The target was an outer membrane efflux protein from Paludibacterium denitrificans.

Target sequence: MTRAKAGSVVAEAEAVKEQREDARTLVQLDVQRAVSLEVDAAERLQVAQTALASANEYLTIQRDRYRNGLANQTEVLAAETRRADSQRNLYTARYDHALAVVRLKRATGEL

Starting nanobody, numbered sequentially along the chain: QVQLVESGGGLVQAGGSLRLSCAASRSILSLFLMGWYRQAPGKQRELVADILSNGFTNYADSVKGRFTIARDNAKNTAYLQMNSLKPEDTAVYYCNAIPRSNLKYQLWGQGTQVTVSS

The two are predicted to dock like this:
């Protein structure tokens, strides 16, 4: 009885150790995923900021061309739509980046 | 005085590809905006794609995902890569440029014919 009970306690201790190591691995993978997503969101935010600046410059050019008879109304409307789309994309990129930062803090336990 | 010369047009079957070139007689670094327009018979000229000197691009909705505009400053050339061509892409394609020194002035090439057969 004593040797069988001791063997059962050792087997239970080894199972708990393996479960703890599995949980640690899952947390590390979760942190790695959160870091990758934060880096991607930061890059998309920078691209969105540059794209909006370019869309503003392009719209200014097309409005000036329109006043001088060098562009038609359709070209100006397309430039206005592109600028509006770029602005919407910037707001989305800002929100996504803020969310990625919060999720990374949760994954690392920093809250 | 900058002159623009288009090349690369021709006849191609639907689904095919062509690459148009617009060679400038002088450095394109002075050209603030370069682009491609097209005009089909009986239609108004329409903007296809253009590119700012910093690489910012615009595309007509009808060509997004199929056409790619680029500029090569070392070769003084702008390119339009046209993939997945459709019969409705048939037109004369014109290169256009706006000098940085005078935004009220624009330059045109003589055009190159693109014909897409079904």

Every structure and binding outcome here was computed, and none was measured in an experiment.

## Thr57→Ile

We began in the binder's CDR2 with Thr57→Ile, where the threonine's backbone hydrogen-bonded to target Arg82. The variant was predicted to bind far more weakly. No reliable pose emerged; perhaps a large hydrophobic side chain disturbed the loop.

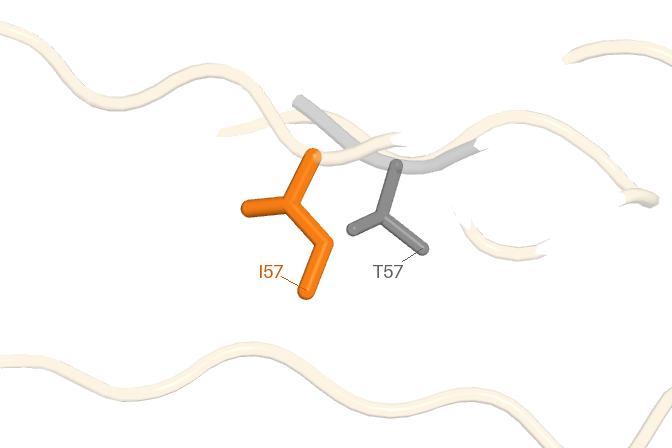
Thr57→Ile, old side chain gray and new orange; target residues, blue in other close-ups, were too distant to draw. These views use one predicted model apiece and draw its polar contacts as dashes; the text counts only contacts that most of the models share.

## Gln106→Asn

In CDR3, Gln106→Asn shortened a side chain that hydrogen-bonded to target Arg65. This was predicted to be harmful. Asparagine only grazed target Leu70, probably because its amide could no longer reach the arginine.

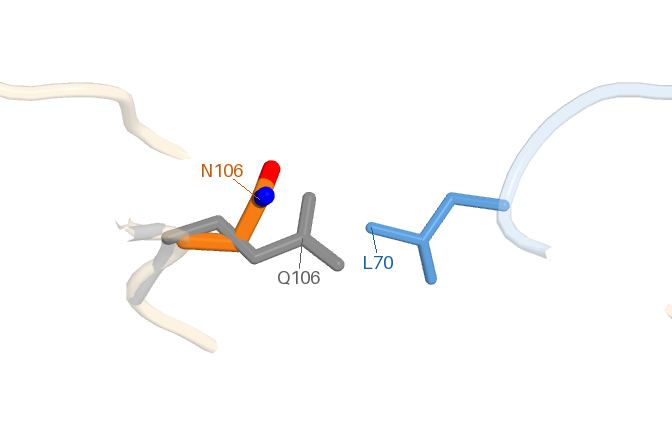
Gln106→Asn beside target Leu70, with the old binder laid onto the new pose.

## Thr57→Ala

Thr57→Ala trimmed the residue whose backbone bonded to target Arg82. The variant was predicted to bind more tightly and became the parent sequence, the base for subsequent edits. The backbone bond remained, so the contacts did not explain the gain.

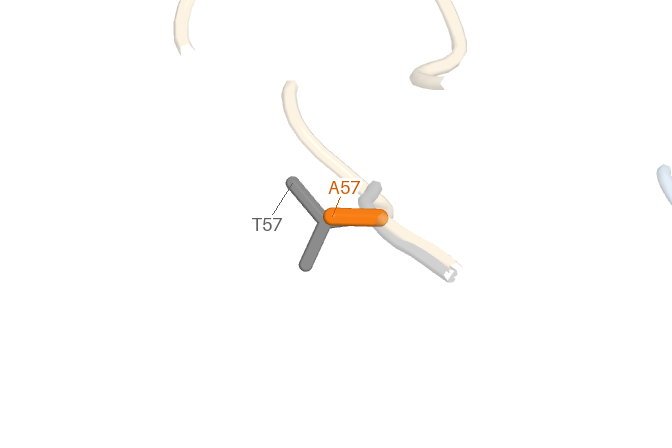
Thr57→Ala, with no target residue near enough to draw.

## Asp50→Phe

Next came Asp50→Phe, at a CDR2 residue that hydrogen-bonded to target Tyr58 and rested against it. The edit was predicted to be very harmful, leaving the binder's placement uncertain. Phenylalanine could not supply that hydrogen bond and may have crowded the tyrosine.

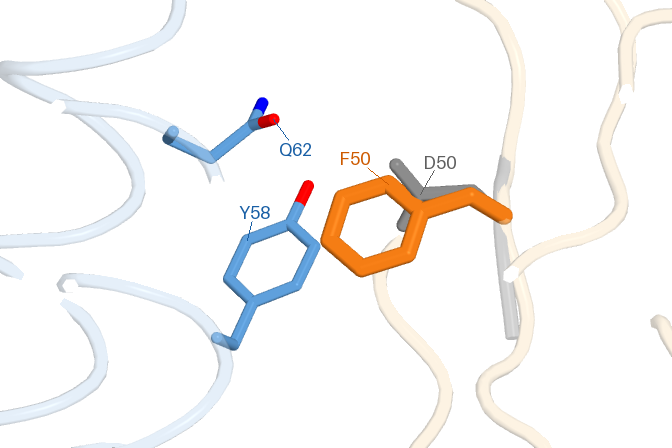
Asp50→Phe laid onto the earlier pose, with target Tyr58 and Gln62.

## Leu52→Phe

Binder Leu52, also in CDR2, leaned on the same target tyrosine. With Leu52→Phe, the nanobody was predicted to bind much more weakly. No dependable complex emerged, possibly because the rigid ring fitted poorly in the leucine's space.

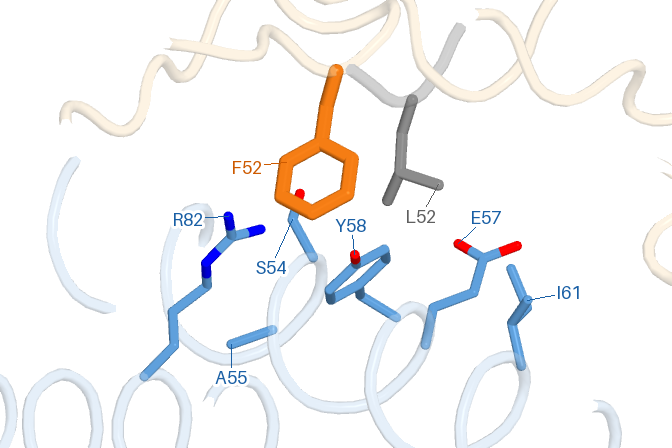
Leu52→Phe with target Ser54, Ala55, Glu57, Tyr58, Ile61 and Arg82.

## Ala57→Leu

Ala57→Leu enlarged the alanine whose backbone held target Arg82. It was predicted to be strongly harmful, with no trustworthy pose. Leucine thus echoed isoleucine, suggesting that bulky hydrophobic groups were unwelcome here.

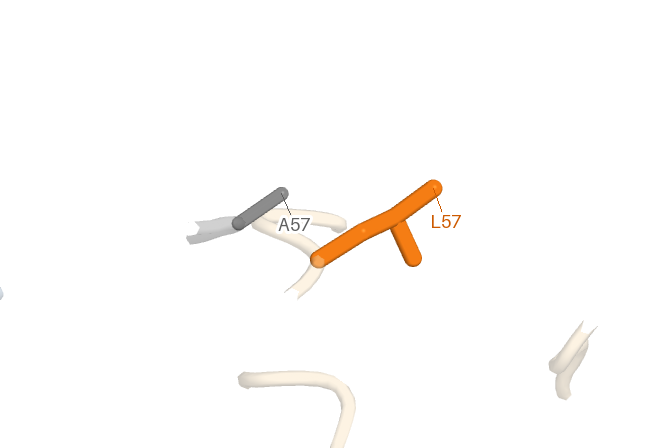
Ala57→Leu, with no target residue within drawing distance.

## Phe56→Tyr

Phe56→Tyr added a hydroxyl to a CDR2 ring nestled among target Ala51, Ser54, Ala55, Tyr58 and Arg82. This variant was predicted to bind more weakly. The ring lost Ala51 and Arg82 while keeping the rest, and binder Gln106 came away from target Leu70. Accommodating the polar hydroxyl may have nudged the ring aside.

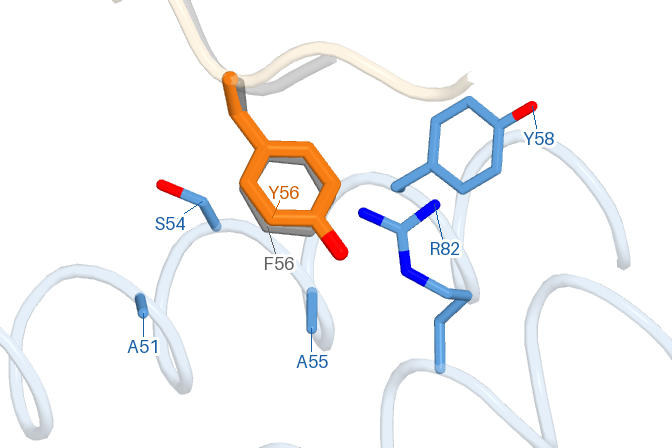
Phe56→Tyr with target Ala51, Ser54, Ala55, Tyr58 and Arg82.

## Asn102→Ser

Asn102→Ser altered a CDR3 residue with no lasting target contact. The edit was predicted to be harmless, but brought no clear gain and was not kept. Serine likewise found no steady partner, which probably explained the indifference, although binder Tyr37 gained a hydrogen bond to target Glu75.

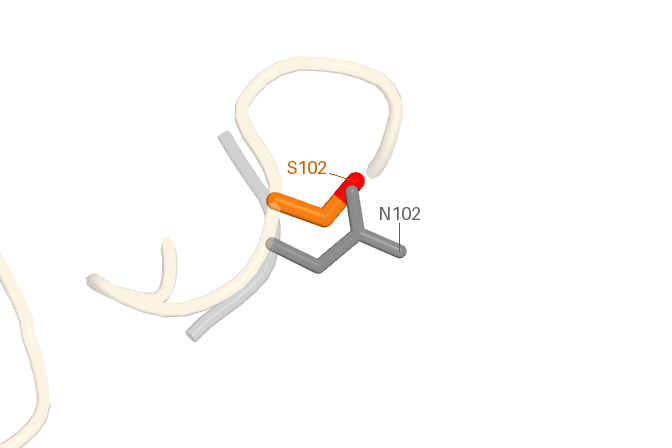
Asn102→Ser, with no target residue close enough to show.

## Asn58→Arg

In CDR2, Asn58→Arg replaced a residue that lay against target Tyr58 and hydrogen-bonded to target Arg82. The nanobody was predicted to bind far more weakly and could not be placed reliably. A long, positive side chain near Arg82 plausibly brought both crowding and repulsion.

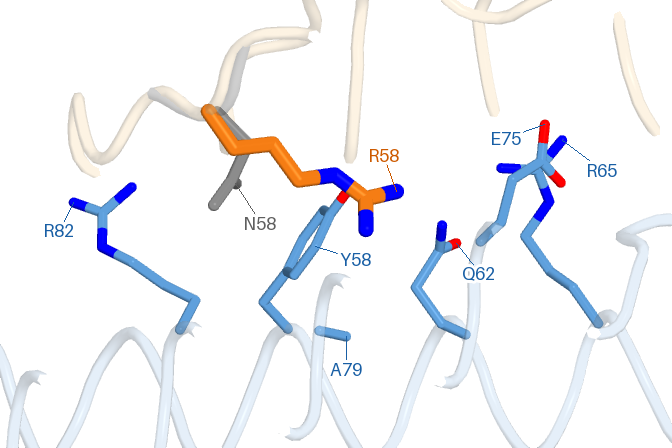
Asn58→Arg laid onto the earlier pose, with target Tyr58, Gln62, Arg65, Glu75, Ala79 and Arg82.

## Phe56→Ile

Phe56→Ile removed the ring that touched target Arg82 and the helix from Ala51 to Tyr58. This was predicted to be very harmful. There was no convincing pose, but a shorter, branched side chain presumably could not cover that surface.

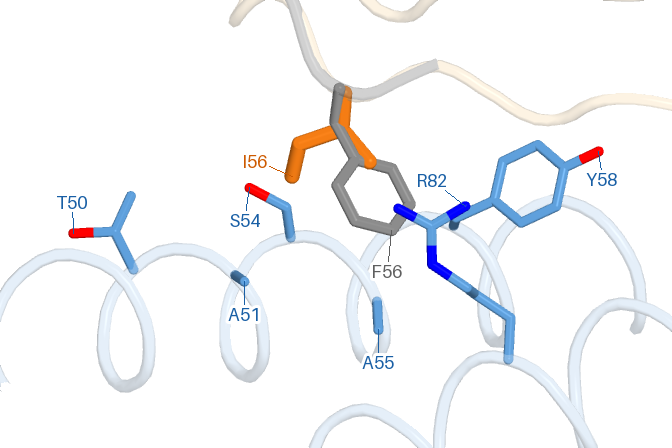
Phe56→Ile laid onto the earlier pose, with target Thr50, Ala51, Ser54, Ala55, Tyr58 and Arg82.

## Ile98→Leu

Ile98→Leu moved a branch on a CDR3 side chain resting against target Arg65. Predicted to be helpful, it joined Ala57 in the parent sequence. Leucine kept the contact, and binder Tyr37, in the framework, gained a hydrogen bond to target Glu75. The new shape may have let the neighbouring surfaces settle together better.

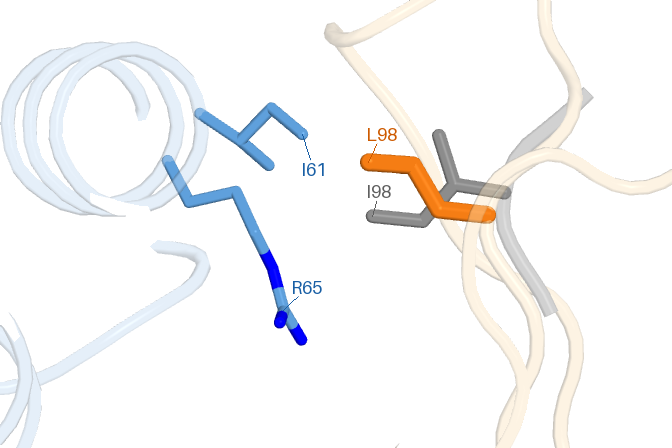
Ile98→Leu with target Ile61 and Arg65.

## Leu52→Phe alongside Leu98

On this parent sequence, Leu52→Phe again replaced the leucine touching target Tyr58. The variant was predicted to bind much more weakly.

This time we could see a shifted pose, with the ring against target Ser54, Tyr58 and Arg82. Binder Phe32 reached Tyr58, while Arg82 gained packing from binder Asn58 and a salt bridge from binder Asp50. However, Asp50 lost its hydrogen bond to Tyr58, and binder Tyr37 lost those to target Arg65 and Glu75. The new contacts apparently could not repay those losses.

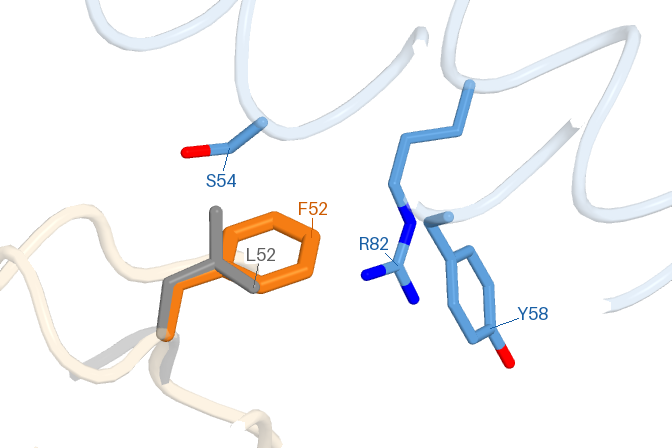
Leu52→Phe with target Ser54, Tyr58 and Arg82, the old binder laid onto the new pose.

## Phe56→Leu

Phe56→Leu put leucine where the ring met target Ala51, Ser54, Ala55, Tyr58 and Arg82. It was predicted to be severely harmful, and the pose was uncertain. Taken with isoleucine and the milder loss from tyrosine, this suggested that a flat ring mattered beyond hydrophobicity alone.

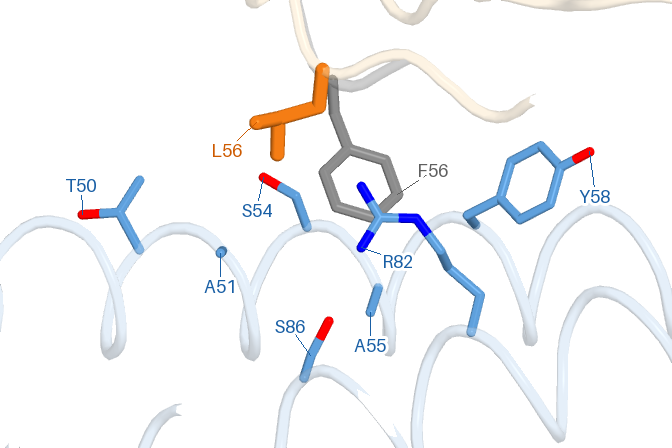
Phe56→Leu laid onto the earlier pose, with target Thr50, Ala51, Ser54, Ala55, Tyr58, Arg82 and Ser86.

## Ala57→Lys

Ala57→Lys placed a charge on the residue whose backbone bonded to target Arg82. The variant was predicted to bind about as tightly, and the parent sequence stayed unchanged.

The backbone bond survived. Binder Leu33 moved from target Tyr58 to Ile61, binder Tyr37 traded its hydrogen bond with target Glu75 for one with Leu70's backbone, and binder Leu52 left Tyr58. Binder Asp50 gained a salt bridge to target Arg65, so gains and losses may have cancelled. Size alone evidently did not govern position 57; lysine may have tolerated water better than leucine or isoleucine.

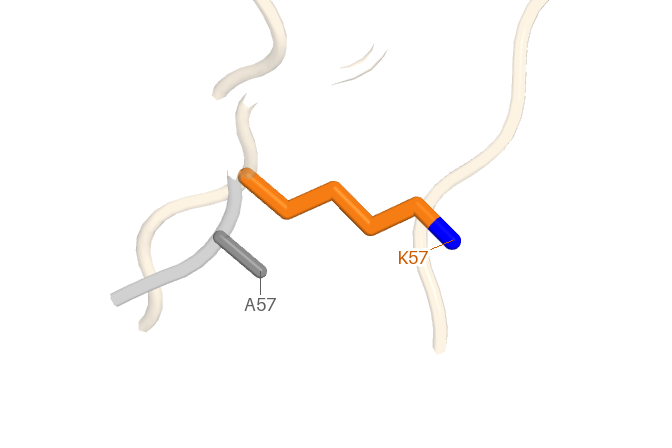
Ala57→Lys, with no target residue near enough to appear.

## Gln106→Tyr

By now, binder Gln106 touched target Leu70 and hydrogen-bonded to both its backbone and target Arg65. Gln106→Tyr was predicted to be harmful. Tyrosine lay against both residues but hydrogen-bonded to target Asp64 instead. As with asparagine, the likely cost was losing an amide at a suitable reach.

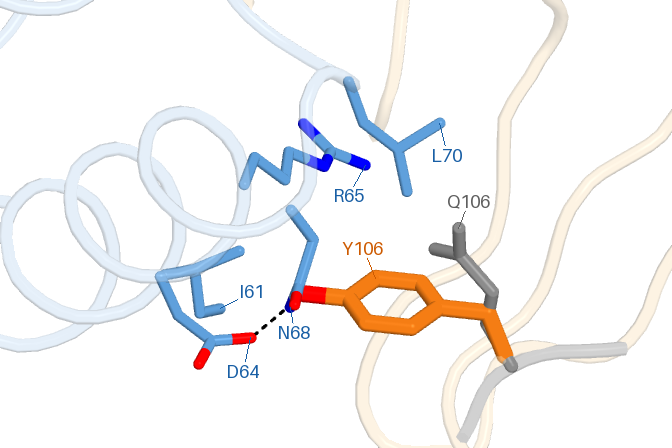
Gln106→Tyr with target Ile61, Asp64, Arg65, Asn68 and Leu70, the old binder laid onto the new pose.

## Phe32→Lys

In CDR1, Phe32→Lys replaced a ring lying on target Glu57 and Ile61. This variant was predicted to bind more tightly and became the parent sequence. Lysine kept the Ile61 contact, while binder Leu52 picked up Glu57. A positive charge near that glutamate may have helped, although no salt bridge appeared.

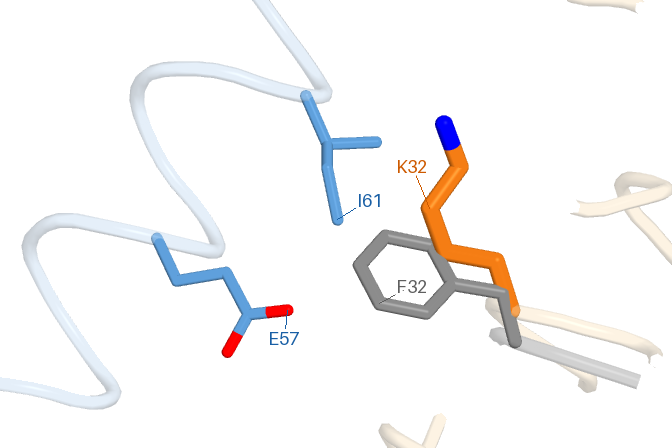
Phe32→Lys with target Glu57 and Ile61.

## Leu52→Ala

Leu52→Ala cut back the side chain now touching target Glu57 and Tyr58. The nanobody was predicted to bind far more weakly.

Alanine only brushed target Tyr58 and Ile61. Binder Leu33 gained target Ile61 and Arg65, and binder Asp50 hydrogen-bonded to target Gln62. But binder Asn54 lost its hydrogen bond to target Ser54, and binder Tyr37 and Phe56 lost their packing against target Glu75 and Ala51, respectively. Leucine had probably served as a spacer that kept its neighbours seated.

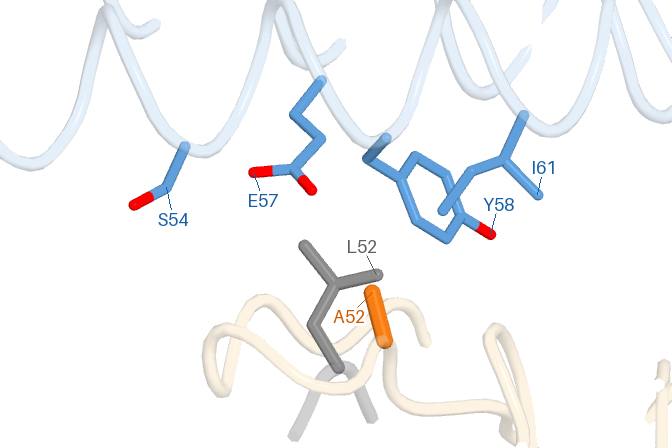
Leu52→Ala with target Ser54, Glu57, Tyr58 and Ile61.

## What the predictions favored

The best design carried Phe32→Lys/Thr57→Ala/Ile98→Leu. It was predicted to bind far more tightly than the starting nanobody, with moderate confidence in the modelled interface.

Final sequence: QVQLVESGGGLVQAGGSLRLSCAASRSILSLKLMGWYRQAPGKQRELVADILSNGFANYADSVKGRFTIARDNAKNTAYLQMNSLKPEDTAVYYCNALPRSNLKYQLWGQGTQVTVSS

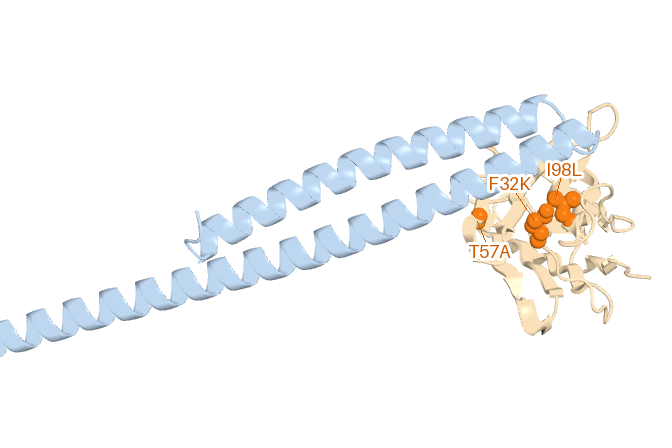
The final complex, target pale blue and binder pale orange, with side chains that differ from the start as orange spheres.

So what did this target want? The predictions favored surrounding target Tyr58 with binder Leu33, Asp50, Leu52, Phe56 and Asn58. That meant an unsubstituted aromatic ring at 56, a medium-sized aliphatic side chain at 52, and small hydrogen-bonding groups at 50 and 58. Around target Arg65, they favored leucine at binder position 98 and glutamine at 106, alongside Tyr37, which, like Leu33 and Asn54, was never edited. Lysine was preferred to phenylalanine at binder position 32, and alanine sufficed at 57, where the backbone made the contact.

On the binder, the predictions argued against bulky hydrophobic residues at 57, phenylalanine at 50, arginine at 58, resizing 52 or 106, and giving up the ring at 56.